# Designing a minibinder against a GAF domain-containing protein

The target is a GAF domain-containing protein from Verrucomicrobiales.

Target sequence: MRMEYLDPRAWMNGILADFNCQTGTLHRADEAGQMLSLVAQVGVPAFLVERISKIPFGKGIAGVAAATREPVELCNLQQDLGGIAKPDAQKTQVSGSLAVPVFSKESGKVIGTLGVGMVEPHEFSEAEKERLKAVAESIAPWLESQQPAK

Starting binder sequence: SDEELIREIRRSLEALKREAGSGISREEIEYLAIAFTFAFDLLDADSEAWREARRAHREFREVLEEIRQ

All structures and binding outcomes here are computed predictions rather than measurements.

## Mutant 1: R10Q, R54E and H57Q

Do R10Q, R54E and H57Q render the binder less effective at binding the target?

Prediction: Yes, less effective. The starting design remains the baseline, the best design so far, from which each mutant is made.

In the binder's third helix, Gln57 rests against target Val94 where histidine met Gln93, and Glu54 loses arginine's faint contact with target Ile84. Position 10 has no lasting contact in either form. Binder Ala35, Phe40 and Asp41 also lose packing, although new contacts form nearby. No single mutation can be blamed.

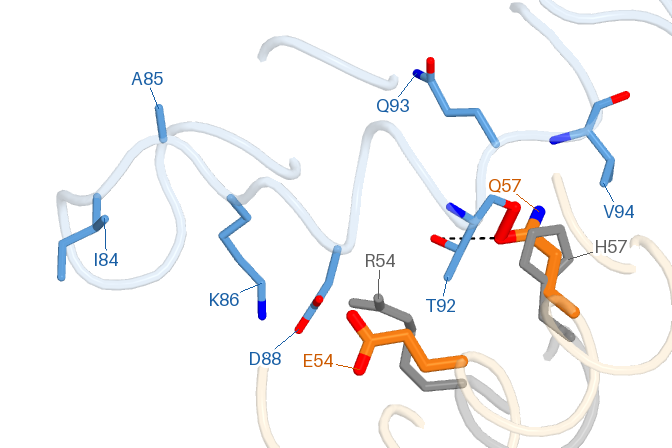
H57Q and R54E near target Ile84, Gln93 and Val94, with old side chains in gray, new ones in orange and target residues in blue. These views use one predicted model apiece and draw its polar contacts as dashes; the discussion ignores those that don't recur across predictions.

## Mutant 2: T37M, R54E and R61I

Is the combination of T37M, R54E and R61I an upgrade?

Prediction: No, more of a sidegrade, so the baseline stands.

In the binder's second helix, Thr37 meets target Leu74, whereas the longer methionine reaches the strand residues Ser97, Gly117 and Met118. Binder position 61 loses its contact with target Gln93, and position 54 stays peripheral. A gain and a loss may cancel, or each change may matter little.

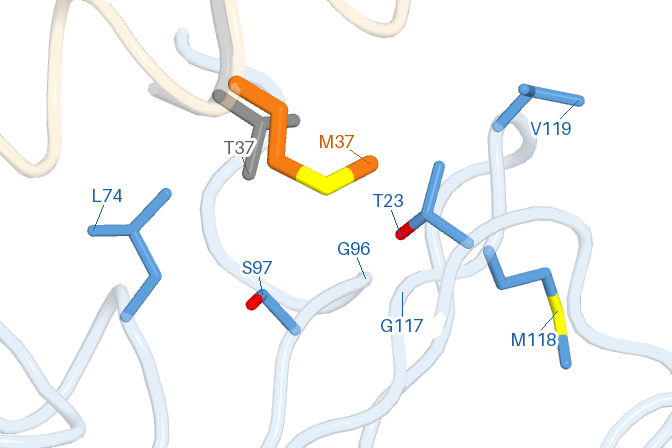
T37M with target Leu74, Ser97, Gly117 and Met118.

## Mutant 3: A35V and T37M

Plainly put, do A35V and T37M help or harm binding?

Prediction: They help. Both mutations are carried forward into a new baseline.

Binder Val35 keeps alanine's contact with target Phe47 and adds Pro45, nonpolar partners that suit its extra methyl groups. Binder Met37 lies against target Ser95, Gly117 and Met118 in place of threonine's Leu74 contact. Fuller packing along the second helix is a plausible explanation. T37M brings no net gain with its partners in mutant 2, which hints at a role for valine without isolating it.

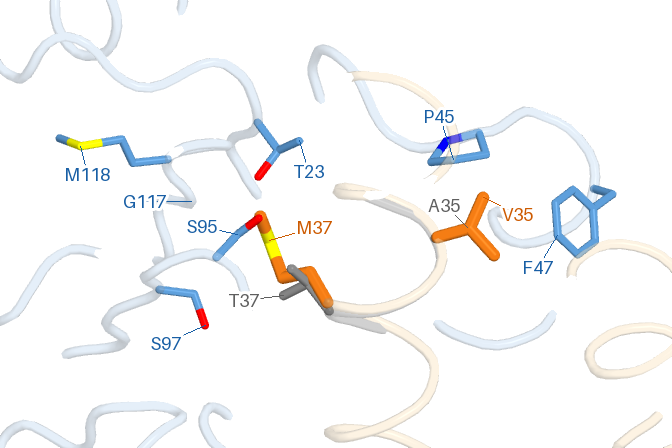
T37M and A35V with target Pro45, Phe47, Ser95, Gly117 and Met118.

## Mutant 4: E19Q, H57Q and I67L

Would E19Q, H57Q and I67L leave the binder binding any differently from the baseline?

Prediction: No, essentially no differently, and none is kept.

In this baseline, binder His57 sits against target Val94. Glutamine retains that contact and adds hydrogen bonds to target Thr92, while binder positions 19 and 67 stay clear of the interface. Exposed hydrogen bonds often just replace bonds to water, which may be why these bring no evident benefit.

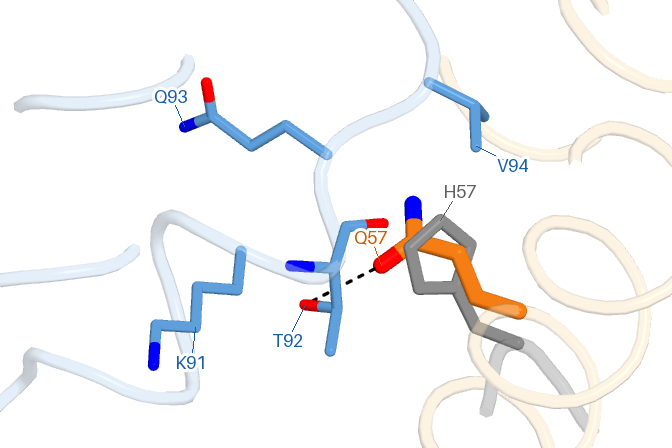
H57Q with target Thr92 and Val94.

## Mutant 5: I34F and D44Y

Does binding rise after I34F and D44Y?

Prediction: No, it falls sharply. The baseline stays.

Binder Ile34 fits against target Thr23, Pro45 and Val119. Phenylalanine leaves Pro45 and spreads toward target Ser95, Gly117 and Met118, and the binder shifts on the target. In the binder's loop, Tyr44 cannot make aspartate's salt bridge to target Lys59. Excess bulk, the lost charge pair or both could account for the fall.

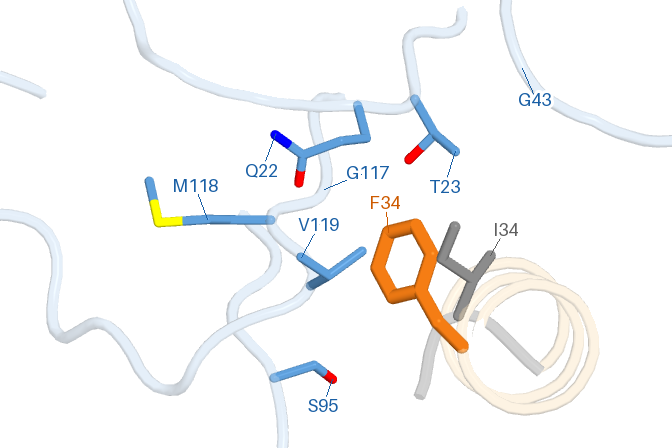
I34F with target Thr23, Ser95, Gly117, Met118 and Val119.

## Mutant 6: F40L and D41M

Do F40L and D41M make the binder less effective?

Prediction: Yes, far less effective, and both are dropped.

Binder Leu40 touches target Val94 just as phenylalanine does. The clearer change is at binder Asp41, which nestles against target Gly60 and Ile61 and hydrogen bonds to the Ile61 backbone. Methionine still touches Ile61 but loses the bond. A carboxylate is a good partner for a backbone NH, so its removal is the likelier cause.

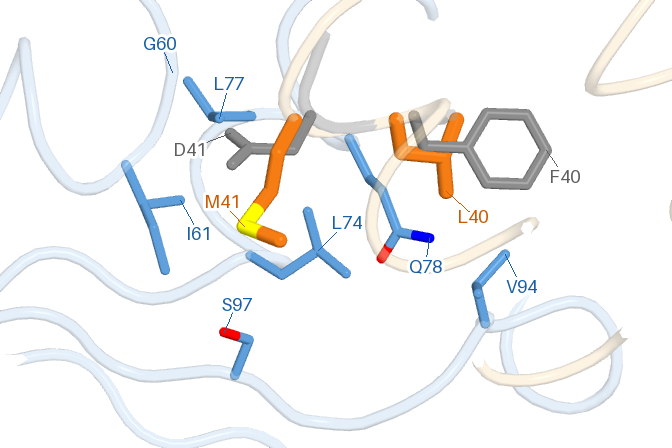
D41M and F40L with target Gly60, Ile61 and Val94.

## Mutant 7: Y31L and D41T

Is the pairing of Y31L and D41T an upgrade?

Prediction: No, a large downgrade. The baseline holds.

Binder Leu31 preserves tyrosine's contact with target Pro45. Thr41 touches target Ile61 and Leu74 but, though polar, does not reproduce aspartate's backbone hydrogen bond or its Gly60 contact. Two quite different replacements of Asp41 now accompany large predicted losses. That suggests the aspartate matters, even though neither replacement is tested alone.

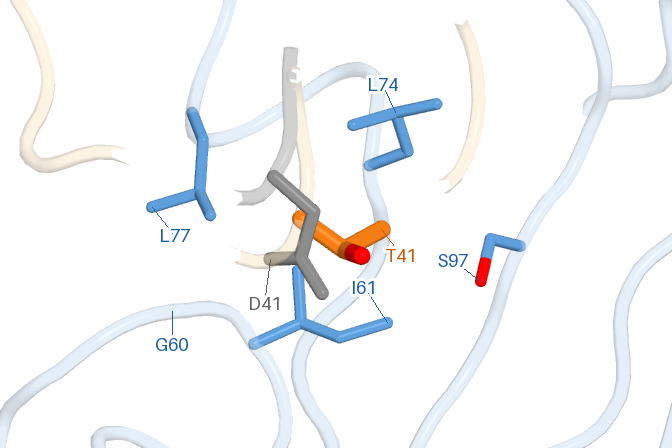
D41T with target Gly60, Ile61 and Leu74.

## Mutant 8: R54E and R61L

Do R54E and R61L help binding or harm it?

Prediction: Neither, really, so they are left behind.

Binder Arg54 only brushes target Thr92, and glutamate makes no stable contact. Binder Arg61 hydrogen bonds to the backbone of target Lys91, which leucine merely grazes. Both third-helix arginines appear dispensable, so a backbone hydrogen bond is not automatically an important one.

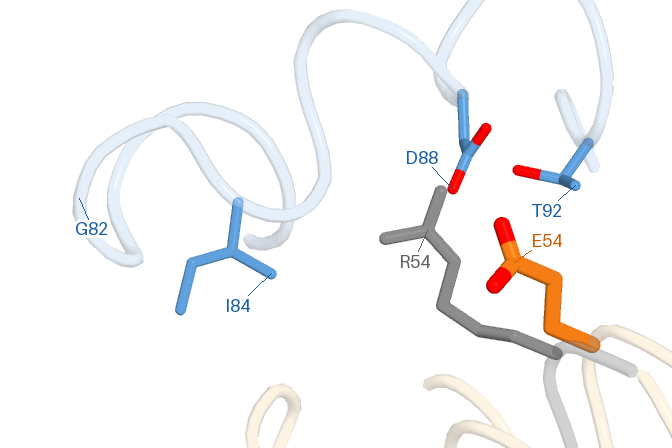
R54E with target Ile84, Asp88 and Thr92.

## Mutant 9: F36G and L42F

Would the binder hold the target any differently with F36G and L42F?

Prediction: Yes, much more weakly. Neither is retained.

Binder Leu42 rests on target Arg51 and Ile52. Phenylalanine trades Arg51 for Ile55, and its backbone hydrogen bonds to target Lys59. Binder Phe36 only skims target Val94, so glycine forfeits little direct contact, but it could destabilize the second helix by adding flexibility and removing a large side chain. A poor fit of the ring at 42 is also possible.

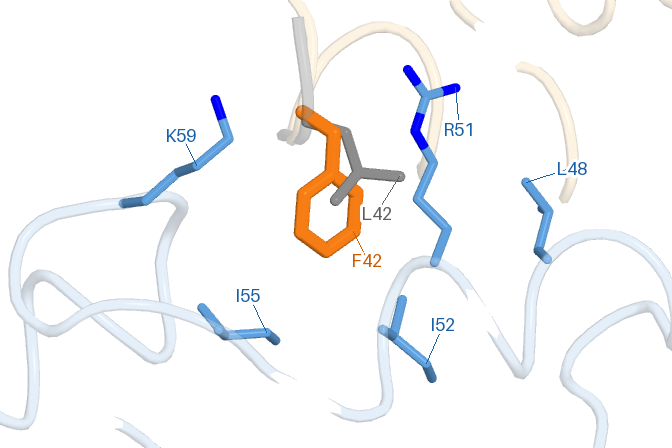
L42F with target Arg51, Ile52, Ile55 and Lys59.

## Mutant 10: L42I and R61K

Does binding go up with L42I and R61K?

Prediction: No, it stays flat, and the baseline is unchanged.

Binder Ile42 keeps leucine's contacts with target Arg51 and Ile52, suggesting that another aliphatic side chain of the same size serves here. Binder Lys61 lies against target Thr92 instead of bonding to the Lys91 backbone, again with no apparent cost for losing the arginine.

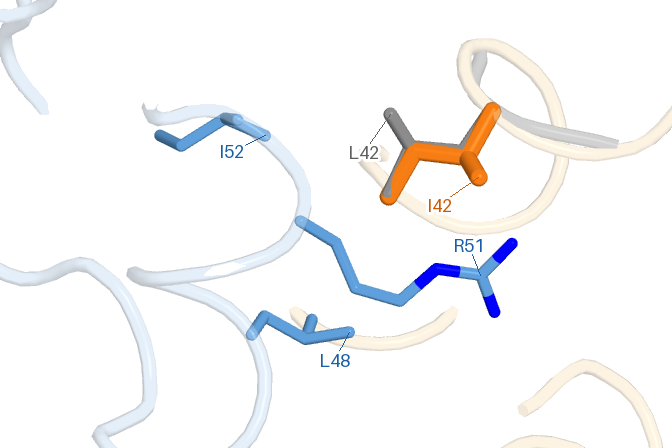
L42I with target Leu48, Arg51 and Ile52.

## Mutant 11: L5I, I34Y and R61Y

Do L5I, I34Y and R61Y leave the binder less effective?

Prediction: Yes, less effective. The baseline remains.

Binder Tyr34 retains isoleucine's partners and adds a hydrogen bond to target Gln22. Binder position 5 moves from target Phe47 to Leu48, and Tyr61 loses the bond to target Lys91. The contacts do not settle the cause, but a second setback with a ring at 34 suggests that this site prefers a smaller side chain.

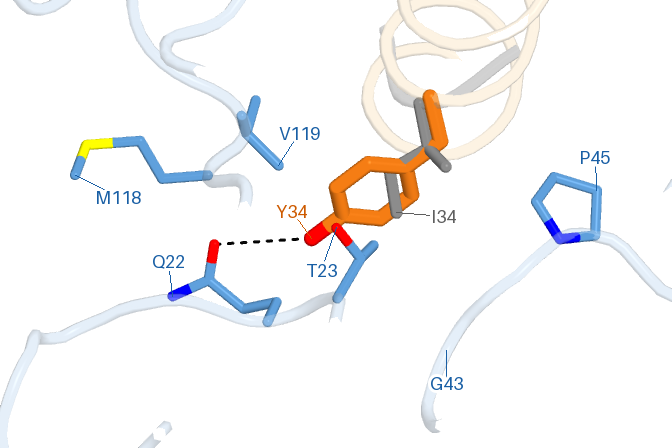
I34Y with target Gln22, Thr23, Pro45 and Val119.

## Mutant 12: I34V and M37F

Do I34V and M37F amount to an upgrade?

Prediction: No, a downgrade, and both are discarded.

Shortening binder Ile34 to valine keeps target Thr23 and Pro45 within reach but loses Val119. Binder Phe37 turns toward target Ile61, Leu74 and Ser97, abandoning methionine's contacts with Ser95, Gly117 and Met118. Both mutations withdraw packing from the target's Gly117 to Val119 stretch, so either may contribute.

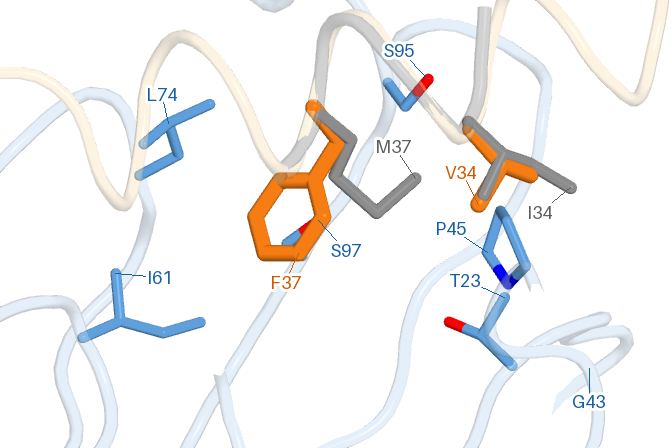
M37F and I34V with target Thr23, Pro45, Ile61, Leu74 and Ser97.

## Mutant 13: S1V, A33L and F38L

In plain terms, do S1V, A33L and F38L help or harm binding?

Prediction: They harm it, so the baseline stands.

Binder Phe38 spans target Thr23, Val44, Pro45, Leu48 and Ile52, while leucine reaches only Leu48. Binder Val1 touches target Arg51 but lacks the hydrogen bond made by serine's backbone, and Leu33 presses on target Val119, which alanine just grazes. The shrunken contact at 38 is a tempting explanation, but this mutant cannot separate it from the other changes.

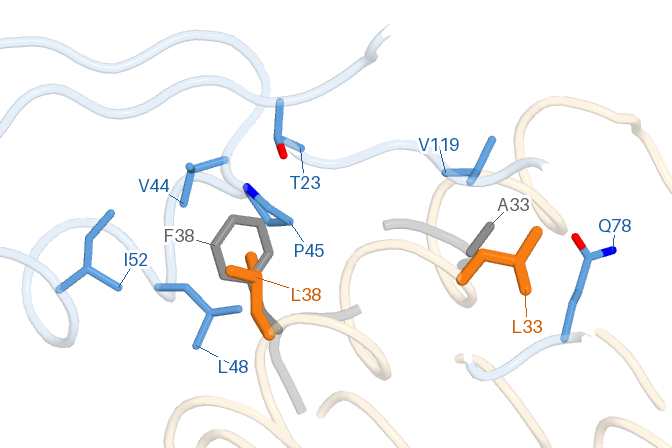
F38L and A33L with target Val44, Pro45, Leu48, Ile52 and Val119.

## Mutant 14: E8F, L42K and W50I

Would E8F, L42K and W50I make the binder bind any differently?

Prediction: Yes, far more weakly. None is carried forward.

Binder position 8 meets target Phe47 either way. Lys42 loses leucine's snug contact with target Arg51 and Ile52, Ile50 loses tryptophan's light touch on target Leu81, and the salt bridge from binder Asp44 to target Lys59 disappears. A positive charge probably sits poorly on a greasy patch beside Arg51, although removing the large tryptophan might also disturb the binder's fold.

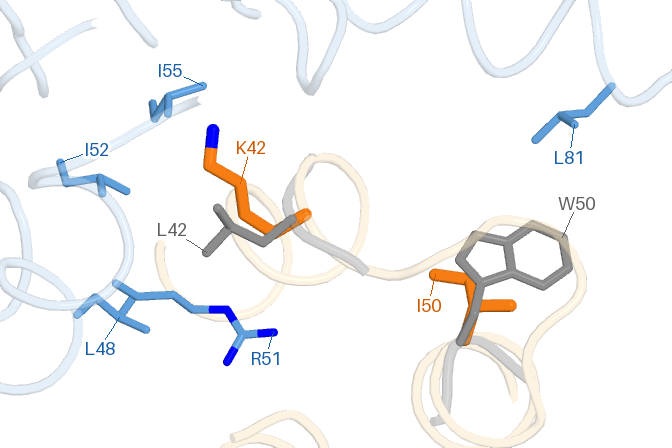
L42K and W50I with target Arg51, Ile52, Ile55 and Leu81.

## Mutant 15: S1D, F38L and R54K

Does binding rise following S1D, F38L and R54K?

Prediction: No, it stays level, and the baseline is kept.

Binder Leu38 again retains only target Leu48 from phenylalanine's broad patch. Asp1 preserves the backbone hydrogen bond to target Arg51, and Lys54 gives up a marginal contact with target Thr92. Leucine can evidently be tolerated at 38, so the loss in mutant 13 may owe more to S1V, A33L or the combination.

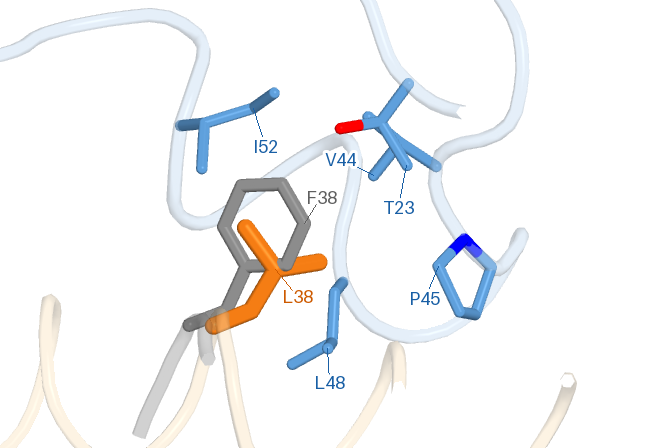
F38L with target Thr23, Val44, Pro45, Leu48 and Ile52.

## Mutant 16: L5I, H57N and R61I

Do L5I, H57N and R61I render the binder less effective?

Prediction: No, about equally effective. The baseline does not change.

Binder Ile5 meets target Leu48 where leucine meets Phe47, and binder Glu4 picks up Phe47. Asn57 loosens histidine's contact with target Val94, while Ile61 exchanges arginine's hydrogen bond for packing against target Thr92 and Val94. These small trades may balance out.

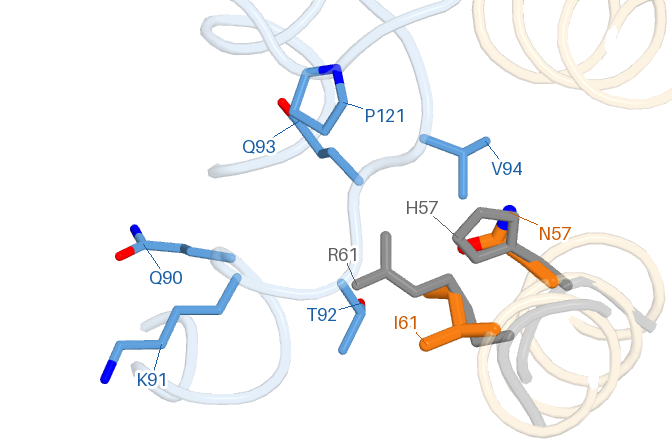
R61I and H57N with target Lys91, Thr92 and Val94.

## Mutant 17: S1G, L5I and R61I

Is the set S1G, L5I and R61I an upgrade?

Prediction: Yes, an upgrade. All three join A35V and T37M in the baseline.

Binder Gly1 loses the backbone hydrogen bond to target Arg51. Ile5 again moves to target Leu48 as binder Glu4 covers Phe47, and Ile61 settles on target Gln93 instead of bonding to Lys91. Binder Met37 also gains target Thr23. Mutant 16 shares L5I and R61I, so the difference presumably involves adding Gly1, retaining His57 or both. The contacts offer no clear reason for glycine to help.

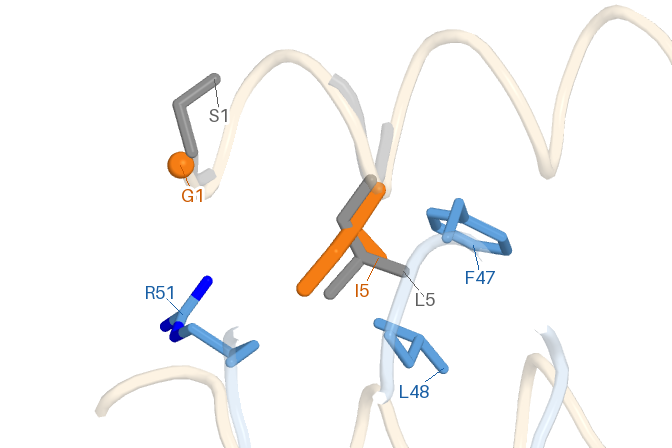
L5I and S1G with target Phe47, Leu48 and Arg51.

## Mutant 18: F38N, F40L and H57N

Do F38N, F40L and H57N help or harm binding?

Prediction: They harm it greatly, and none is adopted.

Binder Asn38 keeps target Leu48 but loses Thr23, Val44 and Pro45. Leu40 gives up phenylalanine's packing with target Leu74 and Val94, and Asn57 only grazes histidine's partners, target Gln93 and Val94. Since leucine at 38 can be tolerated with equally sparse contacts, asparagine's polarity on a nonpolar patch may be the problem, perhaps compounded by the losses around Val94.

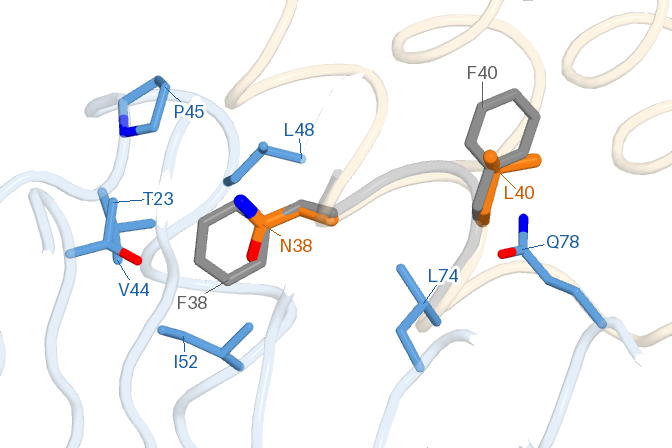
F38N and F40L with target Thr23, Val44, Pro45, Leu48 and Leu74.

## The design with S1G, L5I, A35V, T37M and R61I

Mutant 17 is the best design overall. It is predicted to bind better than the start, and its interface is modelled with confidence.

Final sequence: GDEEIIREIRRSLEALKREAGSGISREEIEYLAIVFMFAFDLLDADSEAWREARRAHREFIEVLEEIRQ

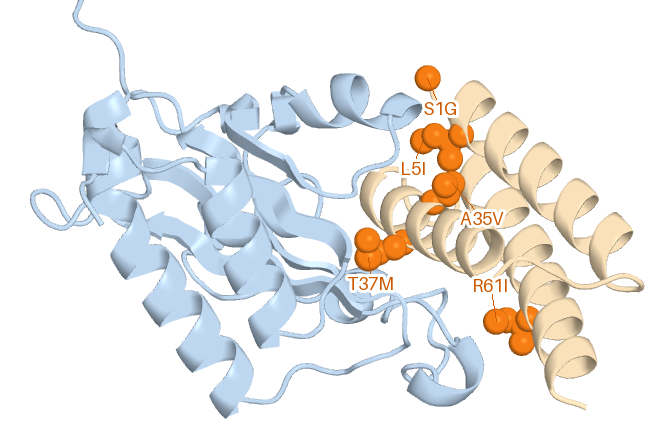
The whole final complex, with the target in pale blue, the binder in pale orange and side chains that differ from the start as orange spheres.

## What this target wants from a binder

The predictions favor a binder whose second helix lays well-sized nonpolar side chains across the target. They prefer isoleucine at 34 against target Thr23, Pro45 and Val119, and valine at 35 on target Pro45 and Phe47 together with flexible methionine at 37 near target Gly117. Position 38 accepts phenylalanine or, in some combinations, leucine. Position 42 accepts leucine or isoleucine beside target Arg51 and Ile52.

They also favor keeping two acidic binder residues: Asp41, bonded to the backbone of target Ile61, and, less certainly, Asp44, paired with target Lys59. At the edges, Gly1, Ile5 and Ile61 do well as a group with Phe40 and His57 retained, while positions 54 and 61 tolerate varied side chains.

The predictions argue against replacing Asp41, placing aromatic rings at 34, 37 or 42, putting asparagine at 38 or lysine at 42, and introducing glycine within the second helix. Each of these cautions is an inference from mutations made in combination.